Nanobody edits against a Pseudomonadota HMA domain-containing protein

Target, the HMA domain-containing protein: MIFFIIGALPNAIAWAQESTTTVIQVDGLSCPFCTYGLEKQLKKVVGVGSVSIDMKEGKATITMQQSVDDSVLRQAVEKAGFTARNISHR

Starting nanobody, numbered sequentially along its chain: QVQLVESGGGLAKPGGSLRLSCVATGTSSRFLLAGWYRQAPGKDRELVAEIFINGNANYADSVKGRFTISRDDAKNAVYLQMSDLKSEDTAVYYCNIDLPREPGYYPRAEEYWGQGTRVTVSS

Predicted structure:
């Protein structure tokens, strides 16, 4: 009845590849209070997991659990009142 | 203790205007995000308008061009000016604000909701 429960995870690498990292260069990150809005808008995007904002470098680093069109990410940034200058997928 | 005091709802005729107000008491912190949601009978609550601390505002498509959100940080208030009211604007309207959990520290925030104010638009 219960077979290979321990053996069900031999290829952790394979399912770990479903999550990717995206870095968005964001213009206008000059206010610590303003980063809250950016994080909140990015977290609303379906497929976005975590959001980390580096105001000093002007970038938002997000984990992606599924593919998301760059235009959707740009729109989320714009709704928070900023501009997405560059989007890089890792 | 933070409390939200809503006012300005009531009965209006189609084409009329109302101004909703929401004032936060018990805090000196600026709103990180403030907004208005509405819920009509039998429908899900929906975002009507929101305004960020940087002043950027977003609106639902159904109210764009008719409603204006604004904020007055000196009074800890957010307002919704509703113009050209229609029967489909009939709903309970809720103020929603996010405040920093600790003064001057972000991104930790706490969300607060008003009790709701009824808006009825009918002939």
């Amino acid at each position: 009845m219960i077979f290979f429960i321990i053996g069900a995870l031999p290829n952790a690498i394979a399912w770990a590849q479903e999550s990717t990292t995206t870095v968005i260069q964001v213009d206008g990150l000059s206010c610590p209070f303003c980063t809250y809005g950016l994080e909140k808008q990015l977290k609303k995007v379906v497929g976005v997991g975590s959001v980390s904002i580096d105001m000093k470098e002007g970038k938002a680093t997000i984990t992606m659990q599924q593919s998301v069109d760059d235009s959707v990410l740009r729109q989320a940034v714009e709704k928070a009142g900023f501009t997405a200058r560059n989007i890089s997928h890792r | 203790q933070v409390q939200l005091v809503e006012s300005g709802g009531g009965l209006a005729k189609p084409g009329g205007s109302l101004r909703l107000s929401c004032v936060a008491t018990g805090t000196s912190s600026r709103f990180l995000l403030a907004g208005w949601y509405r819920q009509a009978p039998g429908k899900d609550r929906e975002l009507v308008a929101e305004i960020f601390i940087n002043g950027n505002a977003n609106y639902a498509d159904s109210v764009k061009g008719r409603f204006t959100i604004s904020r007055d940080d000196a009074k800890n208030a957010v307002y919704l000016q509703m113009s050209d009211l229609k029967s489909e604007d009939t709903a309970v309207y809720y103020c929603n604000i996010d405040l920093p959990r600790e003064p001057g520290y972000y991104p930790r925030a706490e969300e607060y909701w008003g009790q709701g104010t009824r808006v009825t638009v009918s002939s």

Nothing was measured in the lab; every structure and every effect was computed.

The first mutant put tyrosine in place of Leu32 in the binder's CDR1, which had packed against the target's Phe33 and Tyr36. Predicted affinity went sharply down, and no reliable bound arrangement emerged. A larger ring with a polar tip may have fitted poorly against those two aromatics. The starting design remained the incumbent.

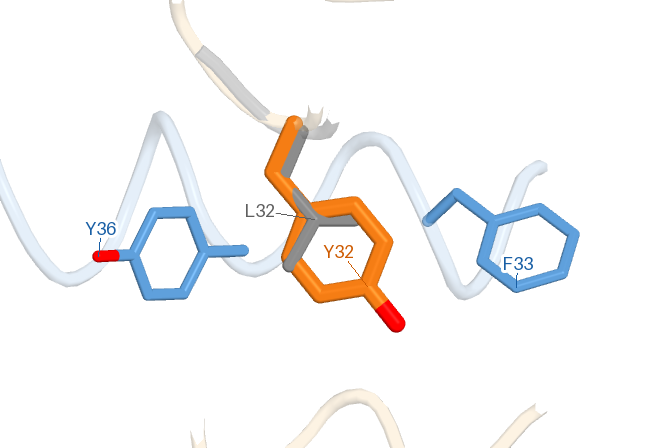
Tyrosine in place of binder Leu32 beside target Phe33 and Tyr36, with the old side chain gray, the new one orange and target residues blue. Here and below, any dashes link polar atoms that lie close in one sampled model; the text goes by what most predictions agree on, which may be fewer bonds.

The next mutant had tyrosine in place of Phe52 in CDR2, whose ring had rested on target Gly37, Gln41 and Ala80. The edit likely left complex formation about the same and was not kept. Tyr52 still packed on Gly37 and Gln41 and added a hydrogen bond to Gln41, but lost Ala80. The gain and the loss may have cancelled.

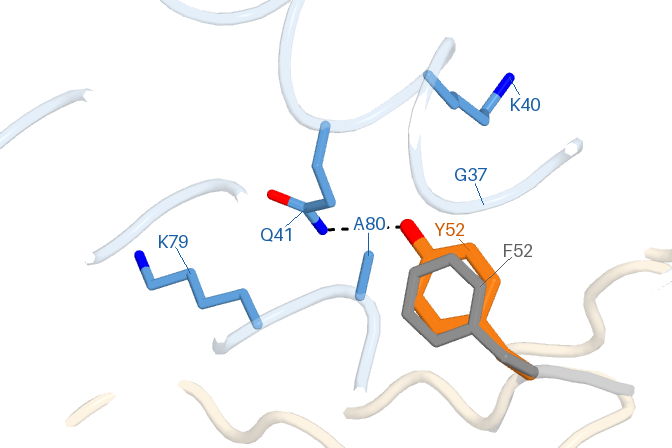
Tyrosine in place of binder Phe52, with target Gly37, Gln41, Lys79 and Ala80.

Aspartate went in place of Asn58, a CDR2 residue that had packed on target Lys79 and hydrogen-bonded to its backbone. The computed verdict was essentially unchanged binding, so Asn58 stayed. Aspartate, which lacks the amide donor, kept the packing without the hydrogen bond, while binder Phe52 gained contact with Lys79. That bond appeared dispensable, or was compensated.

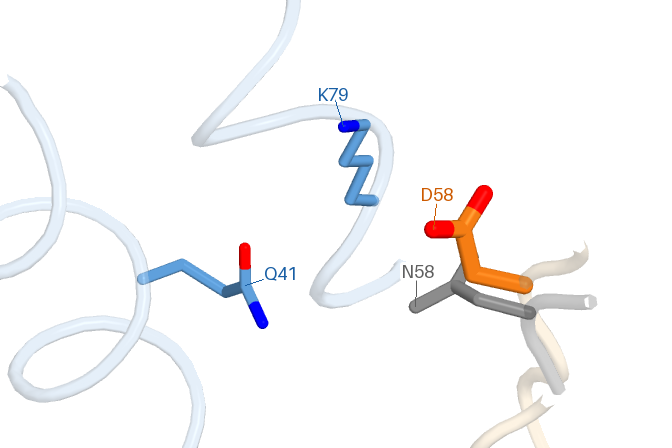
Aspartate in place of binder Asn58, with target Gln41 and Lys79.

One mutant combined phenylalanine in place of Ile53 and aspartate in place of Asn56, both in CDR2, with glycine in place of Tyr106 in CDR3. Ile53 had packed on target Phe33 and Cys34, and Tyr106 on Phe33; Asn56 had bonded to the Lys79 backbone and lain against Ala80 and Gly81. This binder was predicted to underperform the incumbent by far, with no dependable docking. Crowding, a missing donor and a missing ring were all plausible causes that could not be separated.

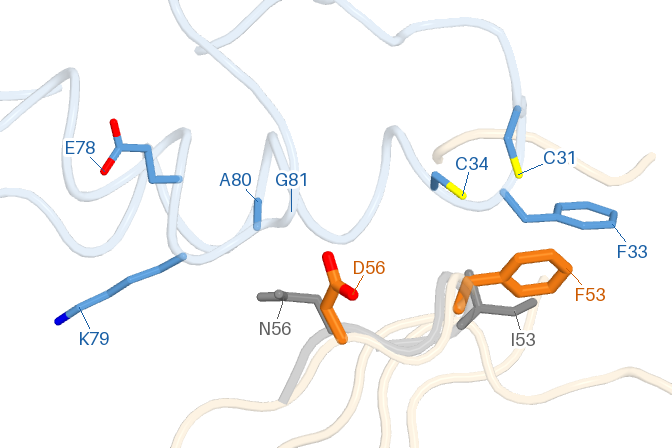
Phenylalanine at binder position 53 and aspartate at 56, with target Phe33, Cys34, Lys79, Ala80 and Gly81.

Leucine was tried in place of Gly104, a CDR3 residue that only grazed target Phe33. Predicted affinity came out flat, and glycine stayed. Leu104 found no lasting contact with the target, so its added hydrophobic surface probably went unused.

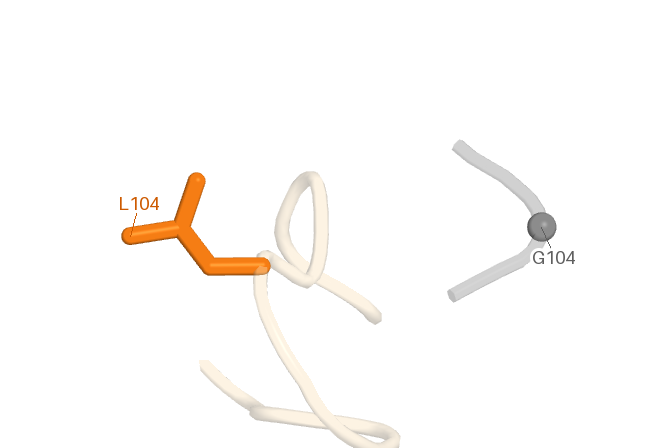
Leucine in place of binder Gly104, with the old binder laid onto the new pose and no target residue close enough to draw.

The following mutant had arginine in place of Pro107 in CDR3, which had brushed target Tyr36 and Glu39. The edit likely favored complex formation, and this mutant became the incumbent. Arg107 held no persistent contact with the target, so the contacts did not explain the gain. A change in loop shape, or a loose attraction to Glu39, was possible.

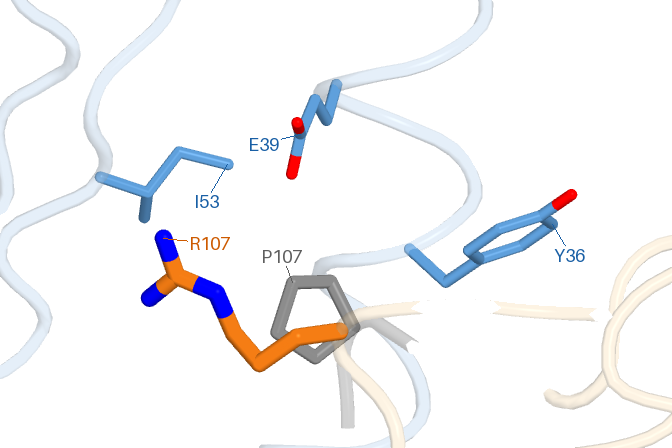
Arginine in place of binder Pro107, with the target's Tyr36, Glu39 and Ile53.

Tyrosine in place of Leu32 was tried again, now alongside Arg107, with the leucine still packed on target Phe33 and Tyr36. The computed verdict was greatly reduced binding, and the edit was dropped. Once more the model could not place the binder with confidence, suggesting a poor local fit that the CDR3 edit did not relieve.

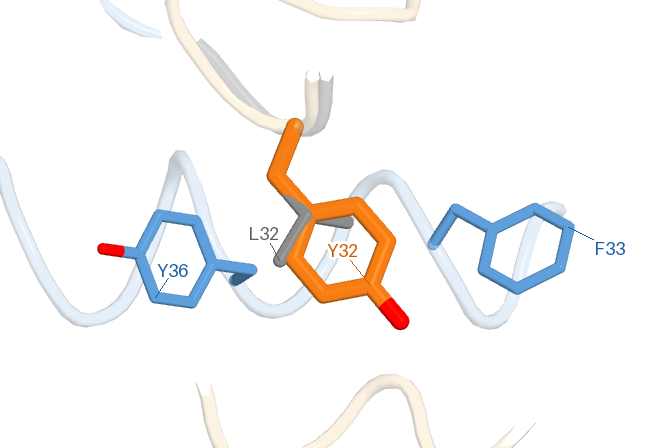
Tyrosine in place of binder Leu32, next to target Phe33 and Tyr36.

The next mutant had threonine in place of Leu33 in CDR1, with asparagine in place of Asp98 and aspartate in place of Tyr105 in CDR3. Leu33 had packed on target Lys40, and Tyr105 had skimmed target Phe33. Asp98 had formed a salt bridge with Lys40 while packing on and hydrogen-bonding to Tyr36. This binder was predicted to underperform the incumbent and was set aside. Thr33 packed on Tyr36, Asp105 remained marginal, and Asn98 only brushed its former partners. Losing the charge pair was a plausible cause, though it was not isolated.

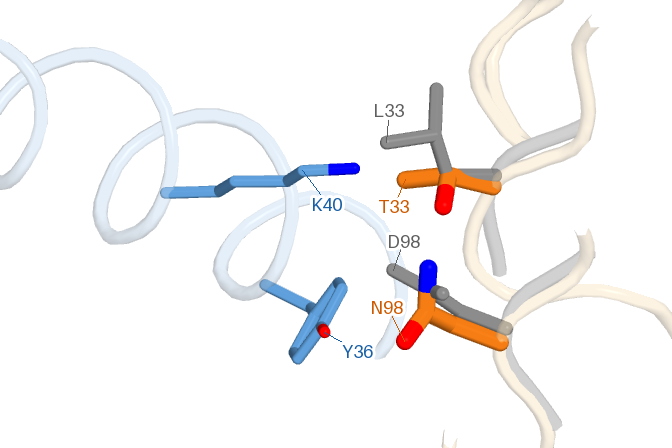
Asparagine at binder position 98 and threonine at 33, with target Tyr36 and Lys40.

Histidine in place of Phe52 came together with phenylalanine in place of Asn56 and valine in place of Tyr106. Phe52 had covered target Gly37, Gln41 and Ala80; Asn56 had bonded to the Lys79 backbone and touched Ala80 and Gly81; Tyr106 had packed on Pro32 and Phe33. Predicted affinity went down, and the incumbent stood. His52 lost Gln41 but bonded to the Lys79 backbone, Phe56 merely packed on Lys79 and Gly81, and Val106 kept both partners. Binder Asn54 also lost its bond to the Ala80 backbone. Disturbed hydrogen bonding at this helix end may have contributed.

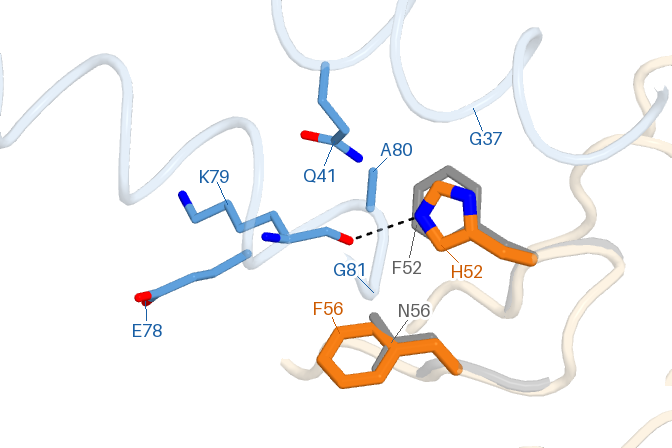
Histidine at binder position 52 and phenylalanine at 56, with target Gly37, Gln41, Lys79, Ala80 and Gly81.

Asparagine went in place of Gly104, still at the fringe of target Phe33. The edit likely left complex formation unaffected and was not retained. Asn104 made the same faint contact. With leucine also neutral here, the position seemed too peripheral for its chemistry to matter much.

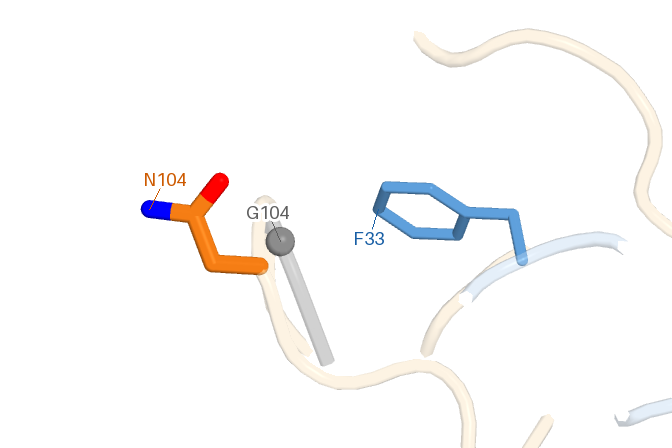
Asparagine in place of binder Gly104, near target Phe33.

Another mutant carried phenylalanine in place of Leu32, tyrosine in place of Ile53 and proline in place of Arg108 in CDR3. Leu32 had packed on target Phe33 and Tyr36, Ile53 on Phe33 and Cys34, and Arg108 on nothing consistently. The computed verdict was reduced binding, and none was kept. Both rings preserved the old contacts, Tyr53 also reached Cys31, Pro108 stayed unengaged, and binder Arg107 gained a salt bridge with target Glu39. These contacts did not account for the loss; strain from the rings or the proline was conceivable.

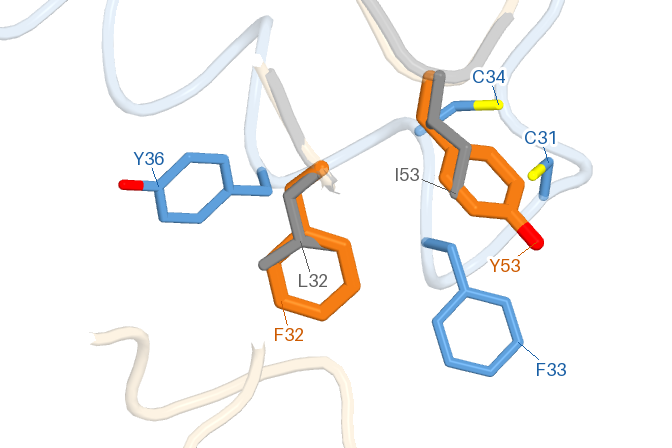
Tyrosine at binder position 53 and phenylalanine at 32, with target Cys31, Phe33, Cys34 and Tyr36.

Isoleucine was put in place of binder Leu33, which had leaned on target Lys40. This binder was predicted to outperform the incumbent, and replaced it. Ile33 packed on Tyr36 instead, and its branched hydrocarbon may have suited the ring better than leucine suited the lysine. Threonine had made the same switch in a less favorable mutant, though that side chain was more polar and came with other edits.

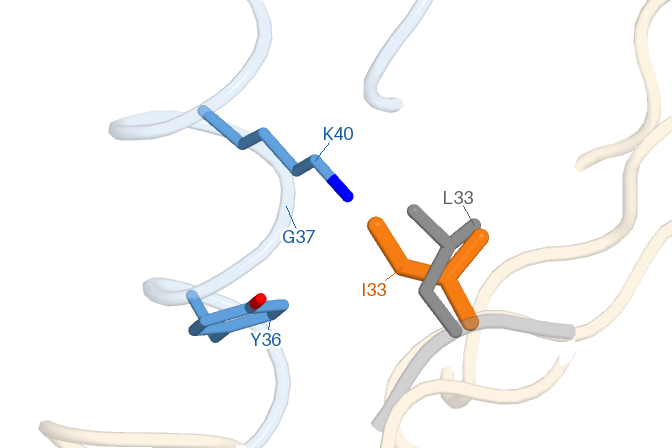
Isoleucine in place of binder Leu33, with target Tyr36, Gly37 and Lys40.

The next mutant had glutamate in place of Tyr106, whose ring had lain on target Pro32 and Phe33. Predicted affinity fell, so tyrosine stayed. Glu106 retained only Phe33, and binder Asn54 lost its packing on target Cys34. A carboxylate was probably a poor cover for this nonpolar patch.

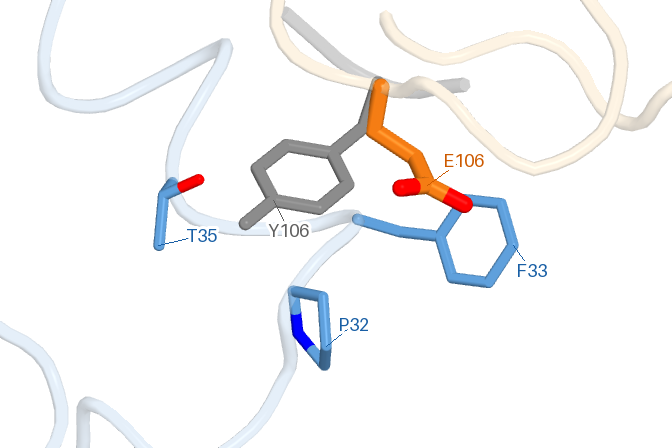
Glutamate in place of binder Tyr106, with target Pro32, Phe33 and Thr35.

Tyrosine went in place of Asp98, the salt-bridge partner of target Lys40, which also packed on and hydrogen-bonded to Tyr36. The edit likely disfavored complex formation and was discarded. Tyr98 packed on both residues, and binder Ile33 gained contact with Lys40, but both polar links were gone. Extra packing apparently could not replace them.

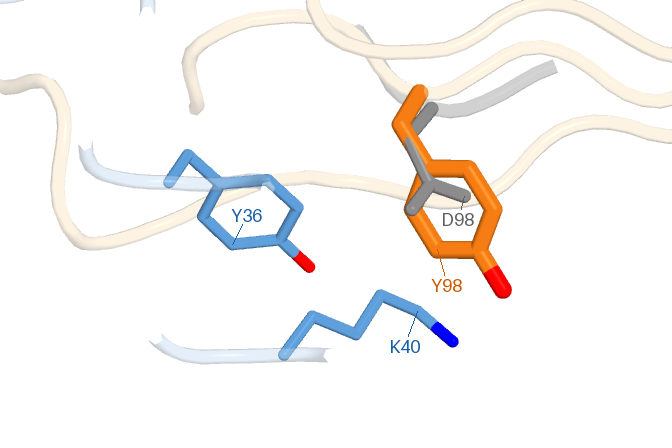
Tyrosine in place of binder Asp98, with target Tyr36 and Lys40.

Three CDR3 edits came together: asparagine in place of Gly104, serine in place of Arg108 and isoleucine in place of Glu111. Gly104 had grazed target Phe33, and the other two had no stable partner. The computed verdict was improved binding, and all three entered the incumbent. Asn104 lightly touched Phe33, Ser108 Tyr36, and Ile111 Lys40, too little to explain the gain. Asn104 alone had been neutral in an earlier incumbent, which hinted at the other two edits or the combination, perhaps acting through loop shape.

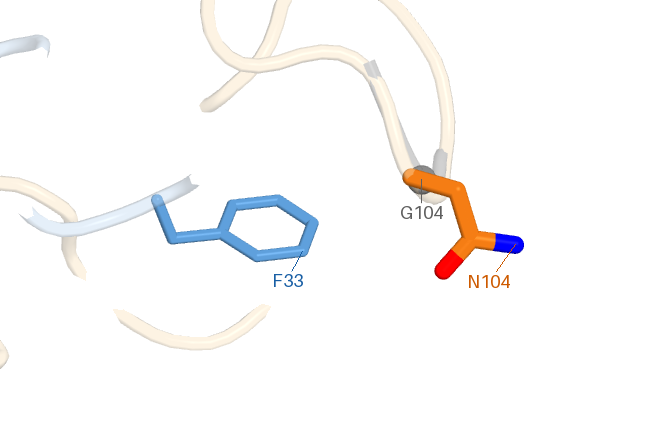
Asparagine in place of binder Gly104, beside target Phe33.

Tyrosine in place of Asp98 was repeated on this incumbent, where the aspartate still bonded to target Tyr36 and Lys40. This binder was predicted to underperform the incumbent by a wide margin, and Asp98 stayed. As before, Tyr98 only packed on the pair, and binder Ile33 reached Lys40. The repeat supported a need for the polar links, although the contacts did not show why the penalty was larger.

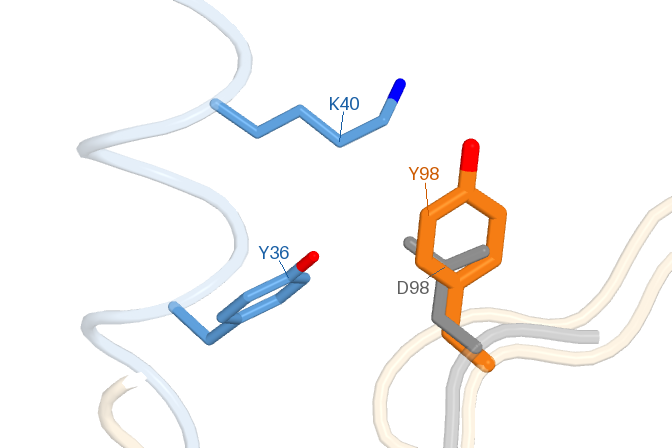
Tyrosine in place of binder Asp98, against target Tyr36 and Lys40.

The following mutant had methionine in place of Ile33, leucine in place of Ile53 and tyrosine in place of Asp98. Ile33 had packed on target Tyr36, Ile53 on Phe33 and Cys34, and Asp98 had bonded to Tyr36 and Lys40. Predicted affinity dropped steeply, no trustworthy complex emerged, and the incumbent held. Tyr98 alone had already been costly, so little could be inferred about the other two edits.

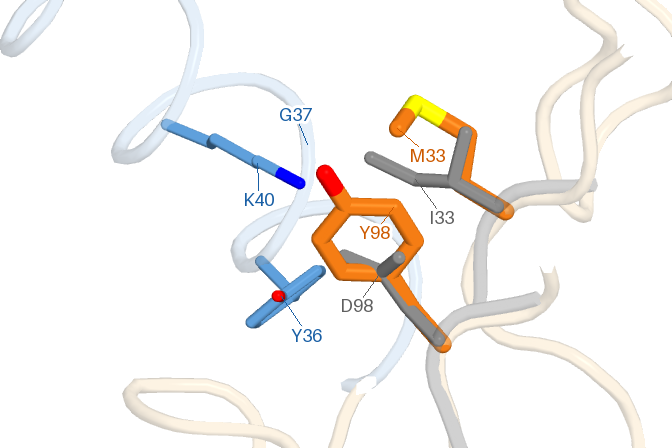
Tyrosine at binder position 98 and methionine at 33, laid onto the earlier pose with target Tyr36, Gly37 and Lys40.

Asparagine in place of Leu32 was combined with proline in place of Glu50 in CDR2 and isoleucine in place of Ser108. Leu32 had packed on target Phe33 and Tyr36, and Ser108 had skimmed Tyr36. Glu50, originally hydrogen-bonded to target Gln41, by now only brushed Gln41 and Lys44. The edits likely disfavored complex formation strongly and were dropped. With the binder's placement uncertain, the cause stayed open: an amide could have spoiled the hydrophobic contact, or proline could have distorted the binder's backbone.

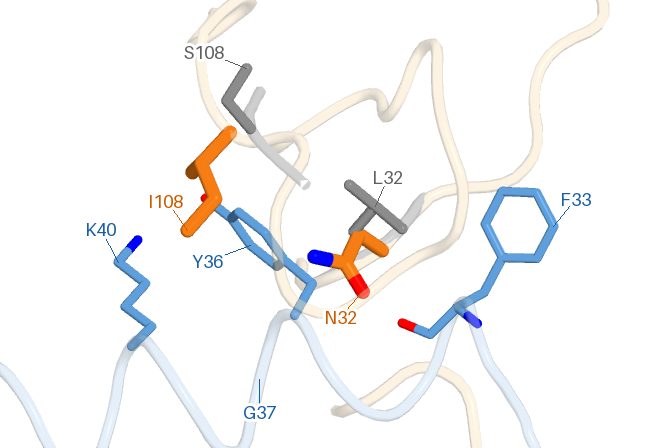
Isoleucine at binder position 108 and asparagine at 32, laid onto the earlier pose with target Phe33, Tyr36, Gly37 and Lys40.

A further mutant had valine in place of Leu32, serine in place of Asn54 in CDR2 and serine in place of Asp98. Leu32 had packed on target Phe33 and Tyr36, Asn54 had touched Cys34 and bonded to the Ala80 backbone, and Asp98 had bonded to Tyr36 and Lys40. The computed verdict was greatly reduced binding, without a credible bound structure, so the incumbent remained. Each new side chain was smaller and may have fallen short of its partners, but no single edit could be blamed.

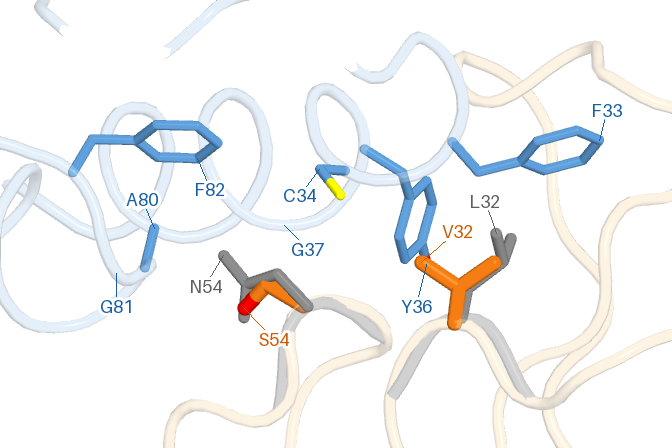
Serine at binder position 54 and valine at 32, laid onto the earlier pose with target Phe33, Cys34, Tyr36 and Ala80.

The best design overall carried Ile33, Asn104, Arg107, Ser108 and Ile111, and was predicted to bind far better than the start, with a confidently modelled interface: QVQLVESGGGLAKPGGSLRLSCVATGTSSRFLIAGWYRQAPGKDRELVAEIFINGNANYADSVKGRFTISRDDAKNAVYLQMSDLKSEDTAVYYCNIDLPREPNYYRSAEIYWGQGTRVTVSS

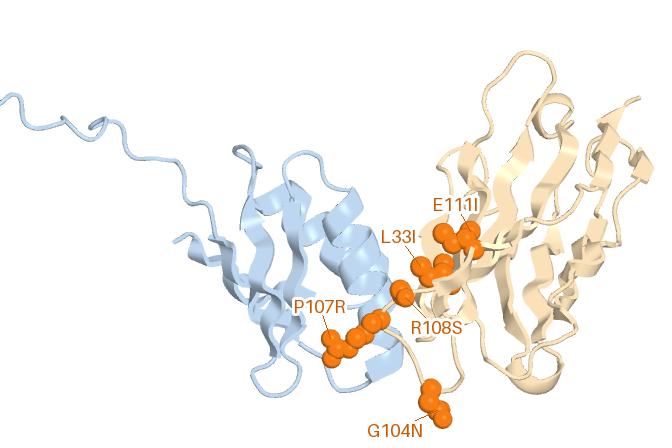
The whole final complex, with the target pale blue, the binder pale orange and the side chains that differ from the start as orange spheres.

The predictions favored nonpolar cover for the target's helical Pro32, Phe33, Cys34 and Tyr36, supplied by binder Leu32, Ile33, Ile53, Tyr106 and Ala109. Isoleucine was preferred to leucine at 33, and tyrosine to glutamate at 106. Every mutant that replaced Leu32 or Ile53 fared worse, although only tyrosine at 32 was tested alone. Binder position 98 appeared to need a short acidic side chain, able to pair with target Lys40 and hydrogen-bond to Tyr36.

In CDR2, the predictions accepted phenylalanine or tyrosine at 52 over target Gly37 and Gln41. They favored keeping Asn54 and Asn56 bonded to the backbones of target Ala80 and Lys79, though only on evidence from combined edits, while position 58 tolerated aspartate. The remaining predicted gains came from the CDR3 periphery, through Arg107 and the joint edit at 104, 108 and 111, for reasons the contacts left unclear. The clearest things to avoid were tyrosine at binder position 32, an acid at 106, and trading the polar links of Asp98 for aromatic bulk.